A phenylalanine on a helix, with arginines in the neighboring turns, is the landmark of this site: an oily ring in positively charged surroundings. It belongs to our target, an ArsR family transcriptional regulator from Ignisphaera, for which we design a 91-residue minibinder. Every structure and binding change here is a model's prediction, not an observation.

Target sequence: MFSKRRIQFRILEYLRLKGGSATDRDLYEMLRKEFDISYSQLLNMLMSMEIEGFISIRASREVKLIVLKKYRSTA

Starting binder: MSLEEIEEELEEIISELSDINVSVARLAIMALSNGDKKTSDALFRILSNLNDRGSSLERILRKTRRAIRAENGEEGEEEEEEEEEEEEEEQ

Co-folded model of the target and the binder:
Amino acid sequence: MFSKRRIQFRILEYLRLKGGSATDRDLYEMLRKEFDISYSQLLNMLMSMEIEGFISIRASREVKLIVLKKYRSTA
Amino acid sequence: MSLEEIEEELEEIISELSDINVSVARLAIMALSNGDKKTSDALFRILSNLNDRGSSLERILRKTRRAIRAENGEEGEEEEEEEEEEEEEEQ
């Protein structure tokens, strides 16, 4: 049983390096160089990460934009 | 302590480490949202280091499972996959 958590934390690191967001396509290309995952597995992991509050998924017709979750800092 | 007991302890440690990493990730994101870049950067580095340690523990767990199967050779497992490790076939 390979831990998907390792991949999910890798996604967070990548998003930060890219300034807080990346497309699902960018993530898939990056991850499959190091991990043997399918696109379906990526989507499942992203949905779990959104539920847990790490990211927001912005879907359009052709692409999903994955954004690091932002919490408002109020004065 | 038996190999099976070691396997169980490894599984628990890996699970606990994953939970710690969830907390570290939340704090890193929260610090970034607050504009505290230094704290966020440090927490992301810690996250990366702990994630690497989890990978090492998972490798050890796989080796432990192989040792259990070898000890129970009567199971006849067909695990022919070679692990790029110090194969102590002899010597």

The landmark is the target's Phe9. At the start, binder helix 1 lies against it and the target's Phe54, Leu68 and Tyr71. Binder helix 2 also touches Phe9, and meets the target's Arg6, Leu12, Glu13 and Arg16. Each round mutates the running best, and mutations are always in the binder.

In round 1, my prediction is that glutamine in place of Lys37, with alanine in place of Glu58, weakens binding. On helix 2, Lys37 sits near the like-charged target Arg16, while Glu58 makes a salt bridge to target Arg6 and a hydrogen bond to Ser3. Alanine can make neither, which may outweigh any relief of repulsion, but the variant has no reliable pose to check.

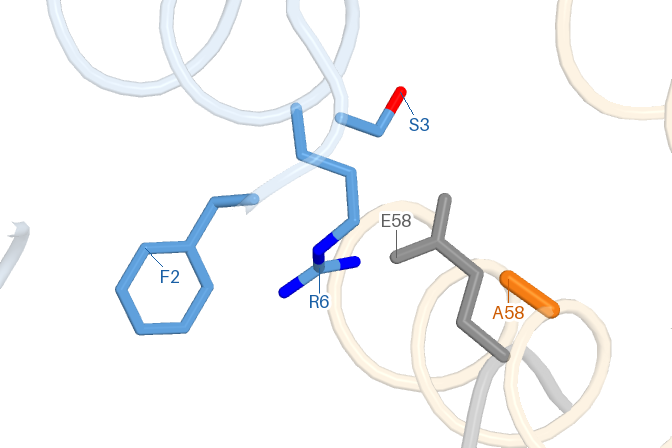
Alanine in place of Glu58 near target Phe2, Ser3 and Arg6, with the old side chain gray, the new orange and the target blue. In every panel, a dashed line is a polar contact in that particular model; the discussion ignores those that don't recur across predictions.

Round 2's binder, with threonine in place of Asn21 and lysine in place of Glu58, should bind less avidly than the running best, by prediction. Asn21, on helix 1, rests against target Phe9. Lysine would bring positive charge toward target Arg6, a plausible cost, though the model again cannot place the binder with confidence.

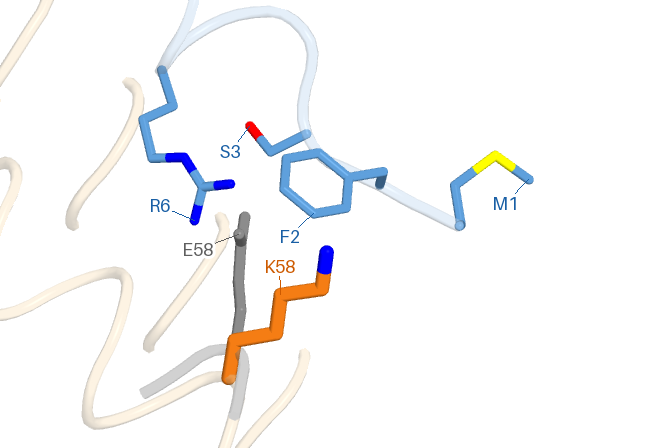
Lysine in place of Glu58, overlaid on the earlier pose, near target Met1, Phe2, Ser3 and Arg6.

In round 3, asparagine in place of Arg26, phenylalanine in place of Ser48 and glutamate in place of Arg65 are together predicted to weaken binding. Arg26 lies on target Phe54 and hydrogen-bonds to the Glu52 backbone, Ser48 bonds to target Glu13, and Arg65 has no lasting contact. Two polar links are at risk, but the pose is too uncertain to assign blame.

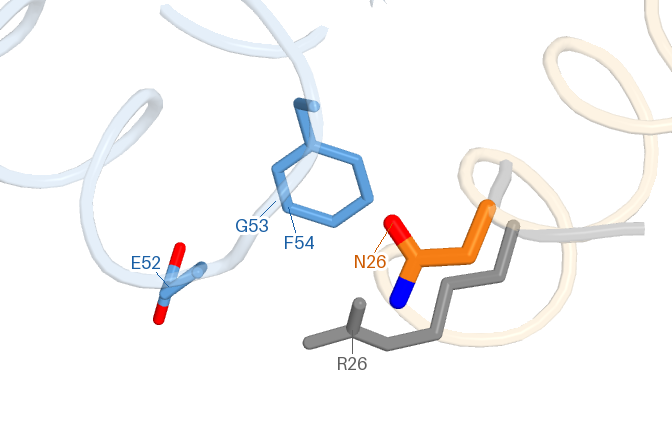
Asparagine in place of Arg26, overlaid on the earlier pose, near target Glu52, Gly53 and Phe54.

For round 4, I expect alanine in place of Val22, tyrosine in place of Arg26 and methionine in place of Ile29 to weaken binding. All three original side chains, on helix 1, touch target Phe54, and Ile29 also reaches Leu68 and Tyr71. Reshaping that whole patch may spoil the fit, although no dependable pose emerges. The starting binder remains the running best.

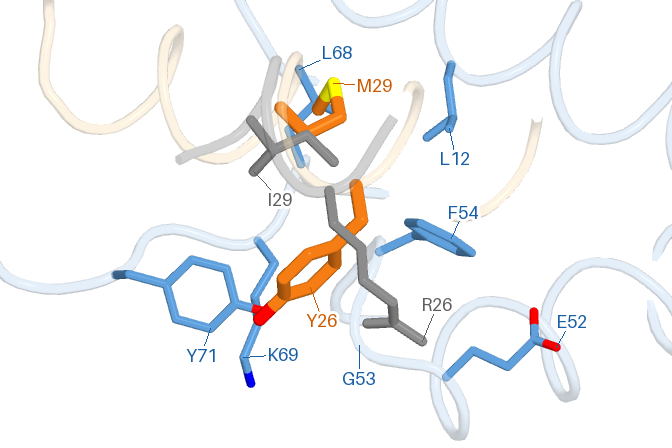
Methionine in place of Ile29 and tyrosine in place of Arg26, overlaid on the earlier pose, near target Phe54, Leu68 and Tyr71.

With alanine in place of Val22 and leucine in place of Glu90, the round 5 binder is expected to bind far more avidly than the running best. Valine touches target Arg5, Phe9 and Phe54, whereas alanine keeps only Phe54. Position 90, in the tail, has no stable contact either way.

Notice the changes elsewhere. Binder Ser18 gains hydrogen bonds to target Arg5 and binder Leu32 reaches Arg16, while binder Asn21 and Asn51 lose their hold on Phe9, and Asn51 its bond to the Arg6 backbone. Perhaps the smaller side chain lets the helix settle differently, though neither mutation is tested alone. Both are carried forward.

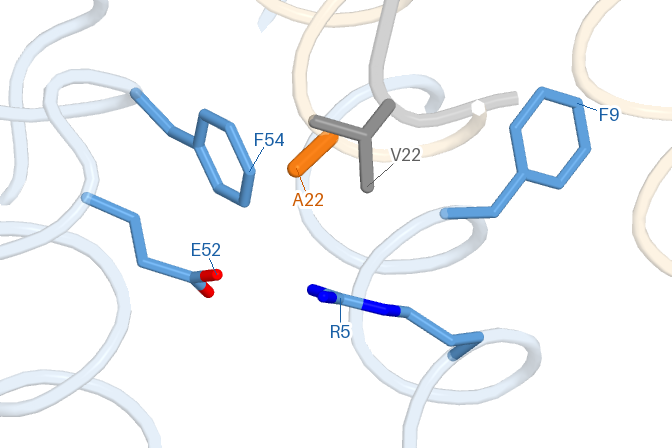
Alanine in place of Val22 near target Arg5, Phe9, Glu52 and Phe54.

In round 6, phenylalanine in place of Asn21, tryptophan in place of Phe44 and aspartate in place of Glu58 are predicted to strengthen binding greatly. Where Asn21 only grazes target Phe2 and Arg5, the new ring packs against both and against Phe9. Such a ring suits aromatic neighbors and the flat face of an arginine. Trp44, on helix 2, keeps target Leu12 and Arg16 but gives up Phe9, which binder Asn51 regains.

Glu58 by now bonds to the backbone of target Met1 and Phe2; the shorter aspartate bonds to that of Phe2 and Ser3. Backbone NH groups at the start of a helix are natural partners for a carboxylate. The three mutations share the credit and join the running best.

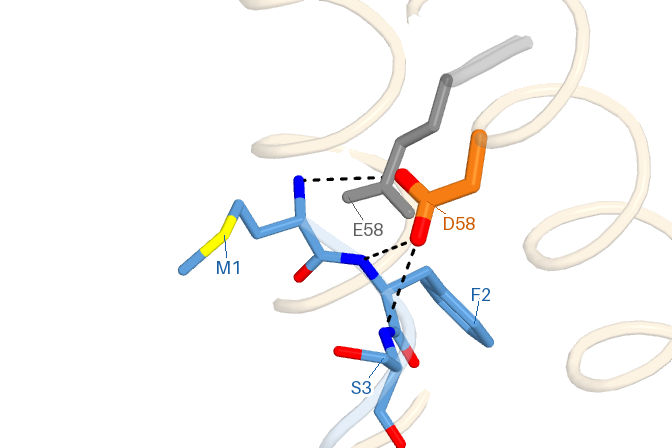
Aspartate in place of Glu58 near target Met1, Phe2 and Ser3.

My prediction for round 7 is that phenylalanine in place of Ser33, glycine in place of Leu47 and aspartate in place of Leu50 weaken binding severely. There is no trustworthy pose, but each has a possible cost. Phenylalanine cannot make Ser33's hydrogen bond to the target Tyr71 backbone. Glycine removes Leu47's packing on target Phe9 and tends to loosen helices, while aspartate puts charge near target Phe2.

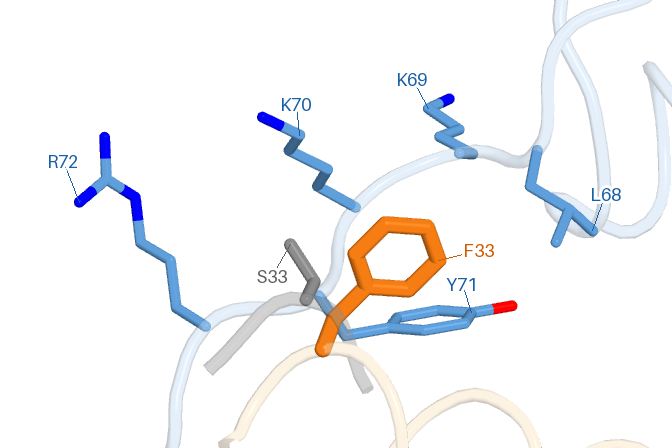
Phenylalanine in place of Ser33 near target Leu68, Lys69, Lys70 and Tyr71.

Round 8's binder, with arginine in place of Ser18 and isoleucine in place of Ser55, should bind about as avidly as the running best in the model. Arginine, on helix 1, trades serine's side-chain bond to target Arg5 for packing there and a bond to the Met1 backbone. Isoleucine, on helix 2, rests on target Arg6, which serine only brushes. New contacts need not bring a net gain.

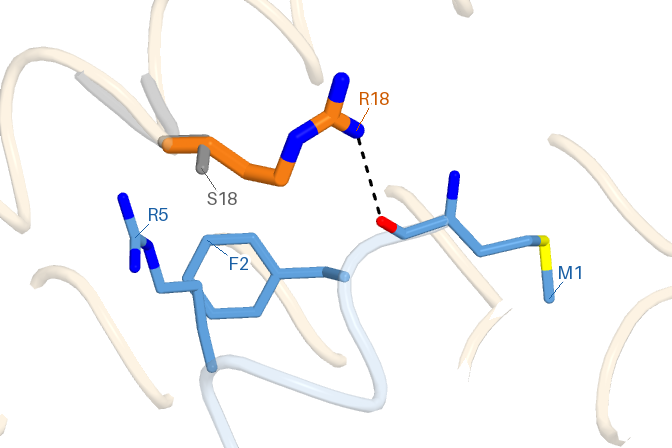
Arginine in place of Ser18 near target Met1, Phe2 and Arg5.

In round 9, lysine in place of Ser48 and valine in place of Leu50 are predicted to leave binding essentially unchanged. Lysine lies against target Phe9 as serine does, and valine, like leucine, scarcely reaches target Phe2.

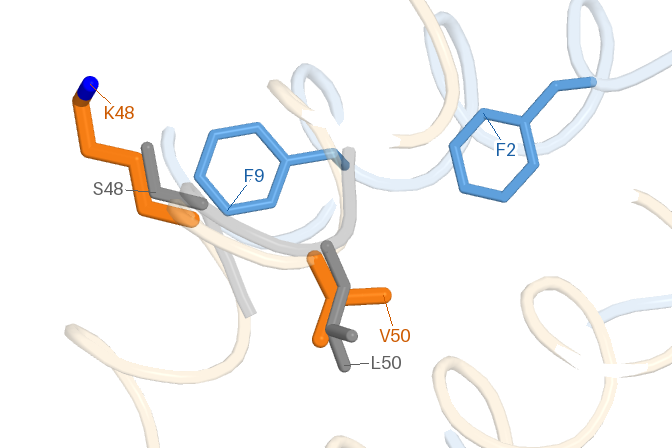
Lysine in place of Ser48 and valine in place of Leu50 near target Phe2 and Phe9.

I expect round 10, isoleucine in place of both Thr39 and Ser55, to make little difference to binding. Position 39 stays clear of the target. Ile55 again meets target Arg6, while binder Ile29 slips off target Tyr71.

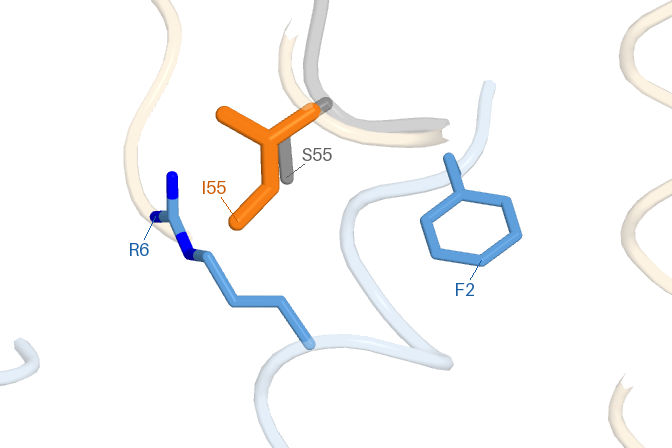
Isoleucine in place of Ser55 near target Phe2 and Arg6.

With arginine in place of Ser18 and lysine in place of Ser48, the round 11 binder is expected to roughly match the running best. Both repeat their earlier contacts, and the backbone of binder Glu89 adds a bond to target Lys4, to no evident benefit.

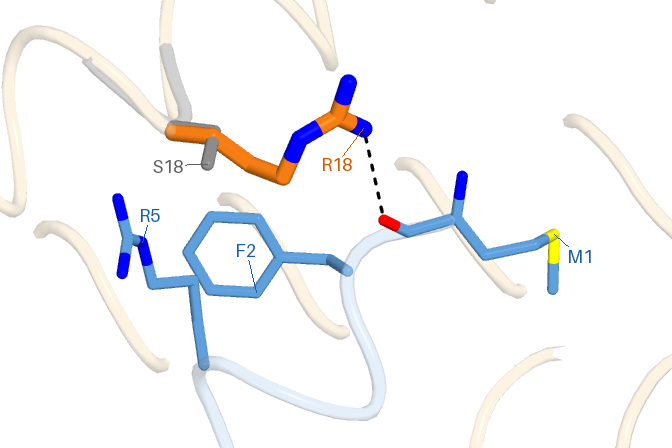
Arginine in place of Ser18 beside target Met1, Phe2 and Arg5.

In round 12, methionine in place of Leu32, lysine in place of Ser48 and isoleucine in place of Ser55 are predicted to leave binding about level. Flexible methionine, on helix 1, packs against target Leu68, which leucine hardly reaches. The other two behave as before, so this extra packing appears to be worth little.

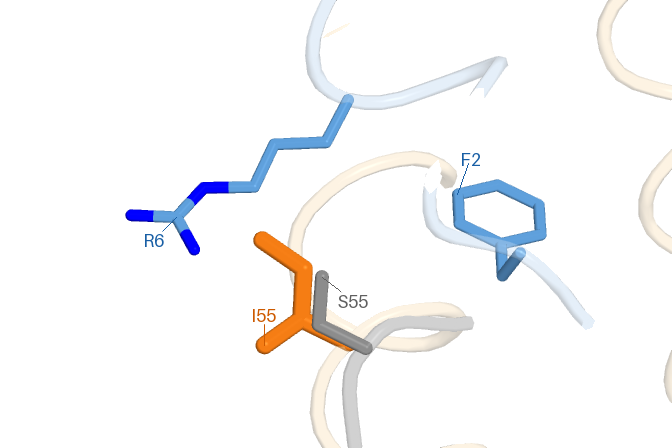
Isoleucine in place of Ser55 beside target Phe2 and Arg6.

For round 13, my prediction is that arginine in place of Ser18 and methionine in place of Leu32 scarcely alter binding. Arg18 bonds to target Met1 again, Met32 touches target Arg16 as well as Leu68, and binder Glu89 meets target Met1, Ser3 and Lys4. Contacts from a presumably mobile tail may count for little.

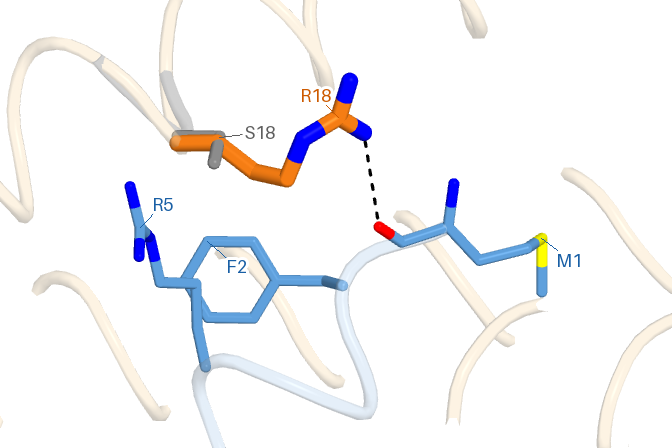
Arginine in place of Ser18, with target Met1, Phe2 and Arg5.

Round 14's binder, with threonine in place of Ile14 and lysine in place of Asn51, should be about as avid as the running best, by computation. Threonine, on helix 1, loses target Met1 but keeps Phe2. Lysine retains asparagine's packing on target Arg6 and Phe9, perhaps because its flexible chain can turn the charge away.

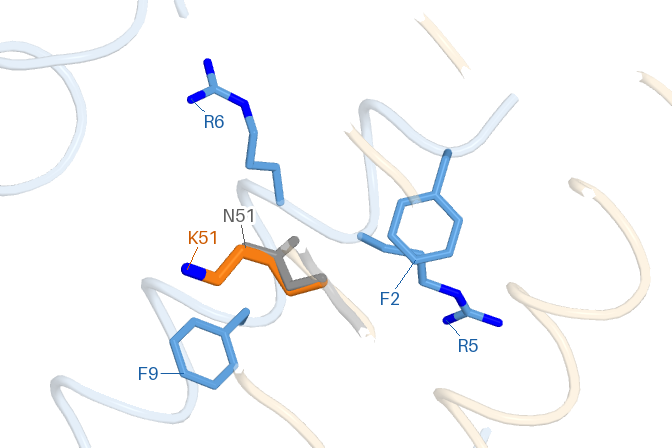
Lysine in place of Asn51 near target Phe2, Arg5, Arg6 and Phe9.

In round 15, arginine in place of Ser18, valine in place of Leu50 and isoleucine in place of Ala70 are predicted to leave binding much as it is. The first two make their familiar contacts, and position 70 stays off the interface. Binder Phe21 additionally reaches target Leu12, without apparent reward.

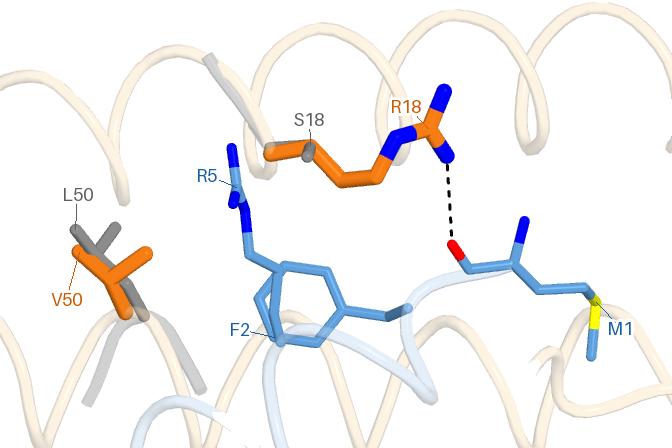
Arginine in place of Ser18 and valine in place of Leu50 near target Met1, Phe2 and Arg5.

For round 16, I expect asparagine in place of Lys37 and tyrosine in place of Asn51 to weaken binding. Asn37 removes the like charge beside target Arg16, and Tyr51 keeps target Arg6 and Phe9, so the contacts do not explain the loss. Both variants that neutralize Lys37 are predicted to suffer, though each has a second mutation.

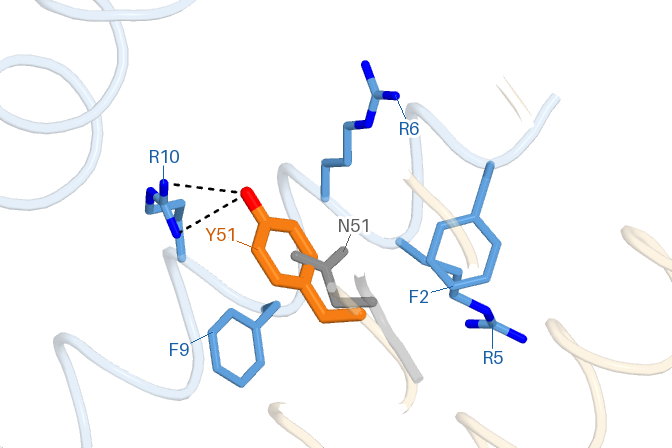
Tyrosine in place of Asn51 near target Arg6, Phe9 and Arg10.

With alanine in place of Ile14, serine in place of Arg26 and proline in place of Glu88, the round 17 binder is expected to bind about as avidly as the running best. Ala14 retreats from target Met1 and Phe2, and Ser26 from target Glu52 and Phe54. Pro88, in the tail, newly touches target Ile7 and Phe35. Either this compensates, or the lost contacts matter little.

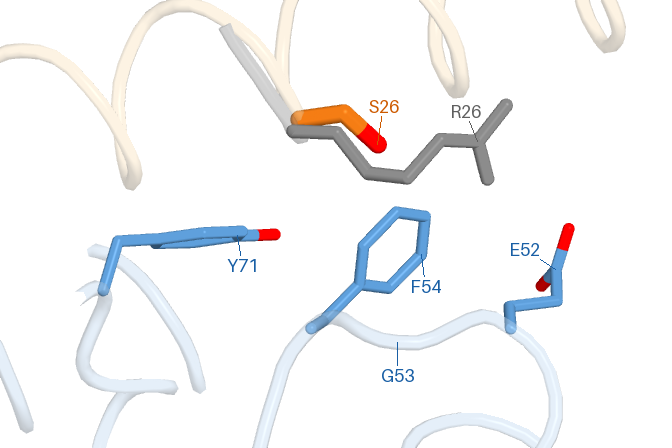
Serine in place of Arg26 near target Glu52, Gly53, Phe54 and Tyr71.

In round 18, arginine in place of Met30 and tryptophan in place of Leu50 are predicted to weaken binding sharply. Arginine, on helix 1, still lies on target Tyr71, but binder Ile29 leaves that ring and gains Leu12. Tryptophan loses leucine's faint touch on target Phe2. These shifts hardly explain so large a drop; the bulky ring might disturb the binder's own packing.

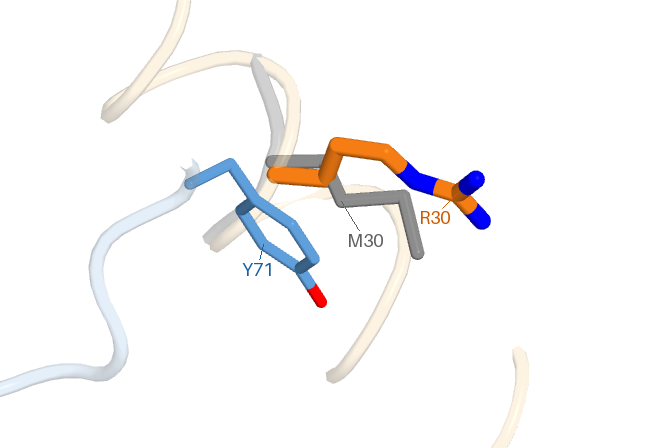
Arginine in place of Met30 near target Tyr71.

My prediction for round 19 is that phenylalanine in place of Arg26 and arginine in place of Glu89 leave binding about the same. The ring gives up target Glu52 and Phe54 for Tyr71, binder Ala22 also loses Phe54, and position 89 makes no lasting contact. Arg26 again looks replaceable.

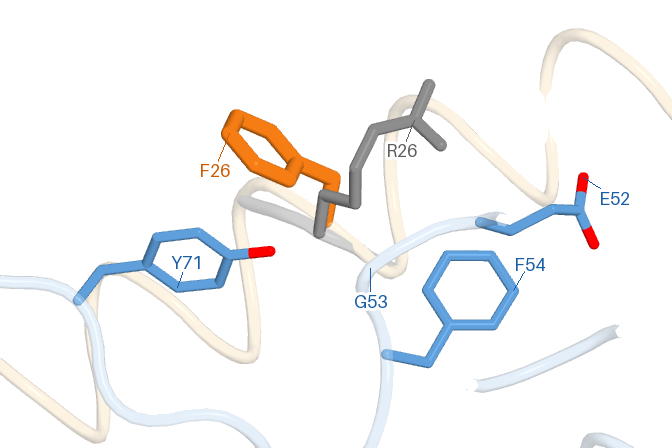
Phenylalanine in place of Arg26 near target Glu52, Gly53, Phe54 and Tyr71.

The best design overall comes from round 6, carrying Phe21, Ala22, Trp44, Asp58 and Leu90. Its interface is modelled with confidence, and it is predicted to bind far more strongly than the start.

Final binder: MSLEEIEEELEEIISELSDIFASVARLAIMALSNGDKKTSDALWRILSNLNDRGSSLDRILRKTRRAIRAENGEEGEEEEEEEEEEEEELQ

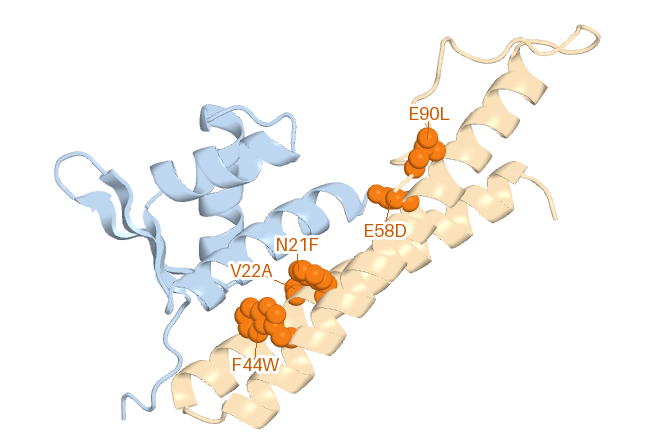
The whole final complex, with the target pale blue, the binder pale orange and side chains that differ from the start as orange spheres.

What does this target want? The predictions favor an aromatic ring at binder position 21, among target Phe2, Arg5 and Phe9, with a small neighbor at 22. They favor tryptophan at 44 over target Leu12 and Arg16, and a short acid at 58 against the target's N-terminal backbone. These preferences come from combined mutations. The best design also keeps hydrophobic binder Ile29, Met30 and Leu47 against the target's rings, binder Ser33 bonded to the Tyr71 backbone, and binder Asp41 paired with target Arg16.

Binder positions 14, 18, 26, 32, 48 and 55 accept some substitutions without predicted gain, and position 50 tolerates a modest aliphatic side chain. With the same caution about combinations, the predictions argue against charge or great bulk at 50, removing the acid at 58, neutralizing Lys37, and introducing arginine at 30, phenylalanine at 33, glycine at 47 or tyrosine at 51.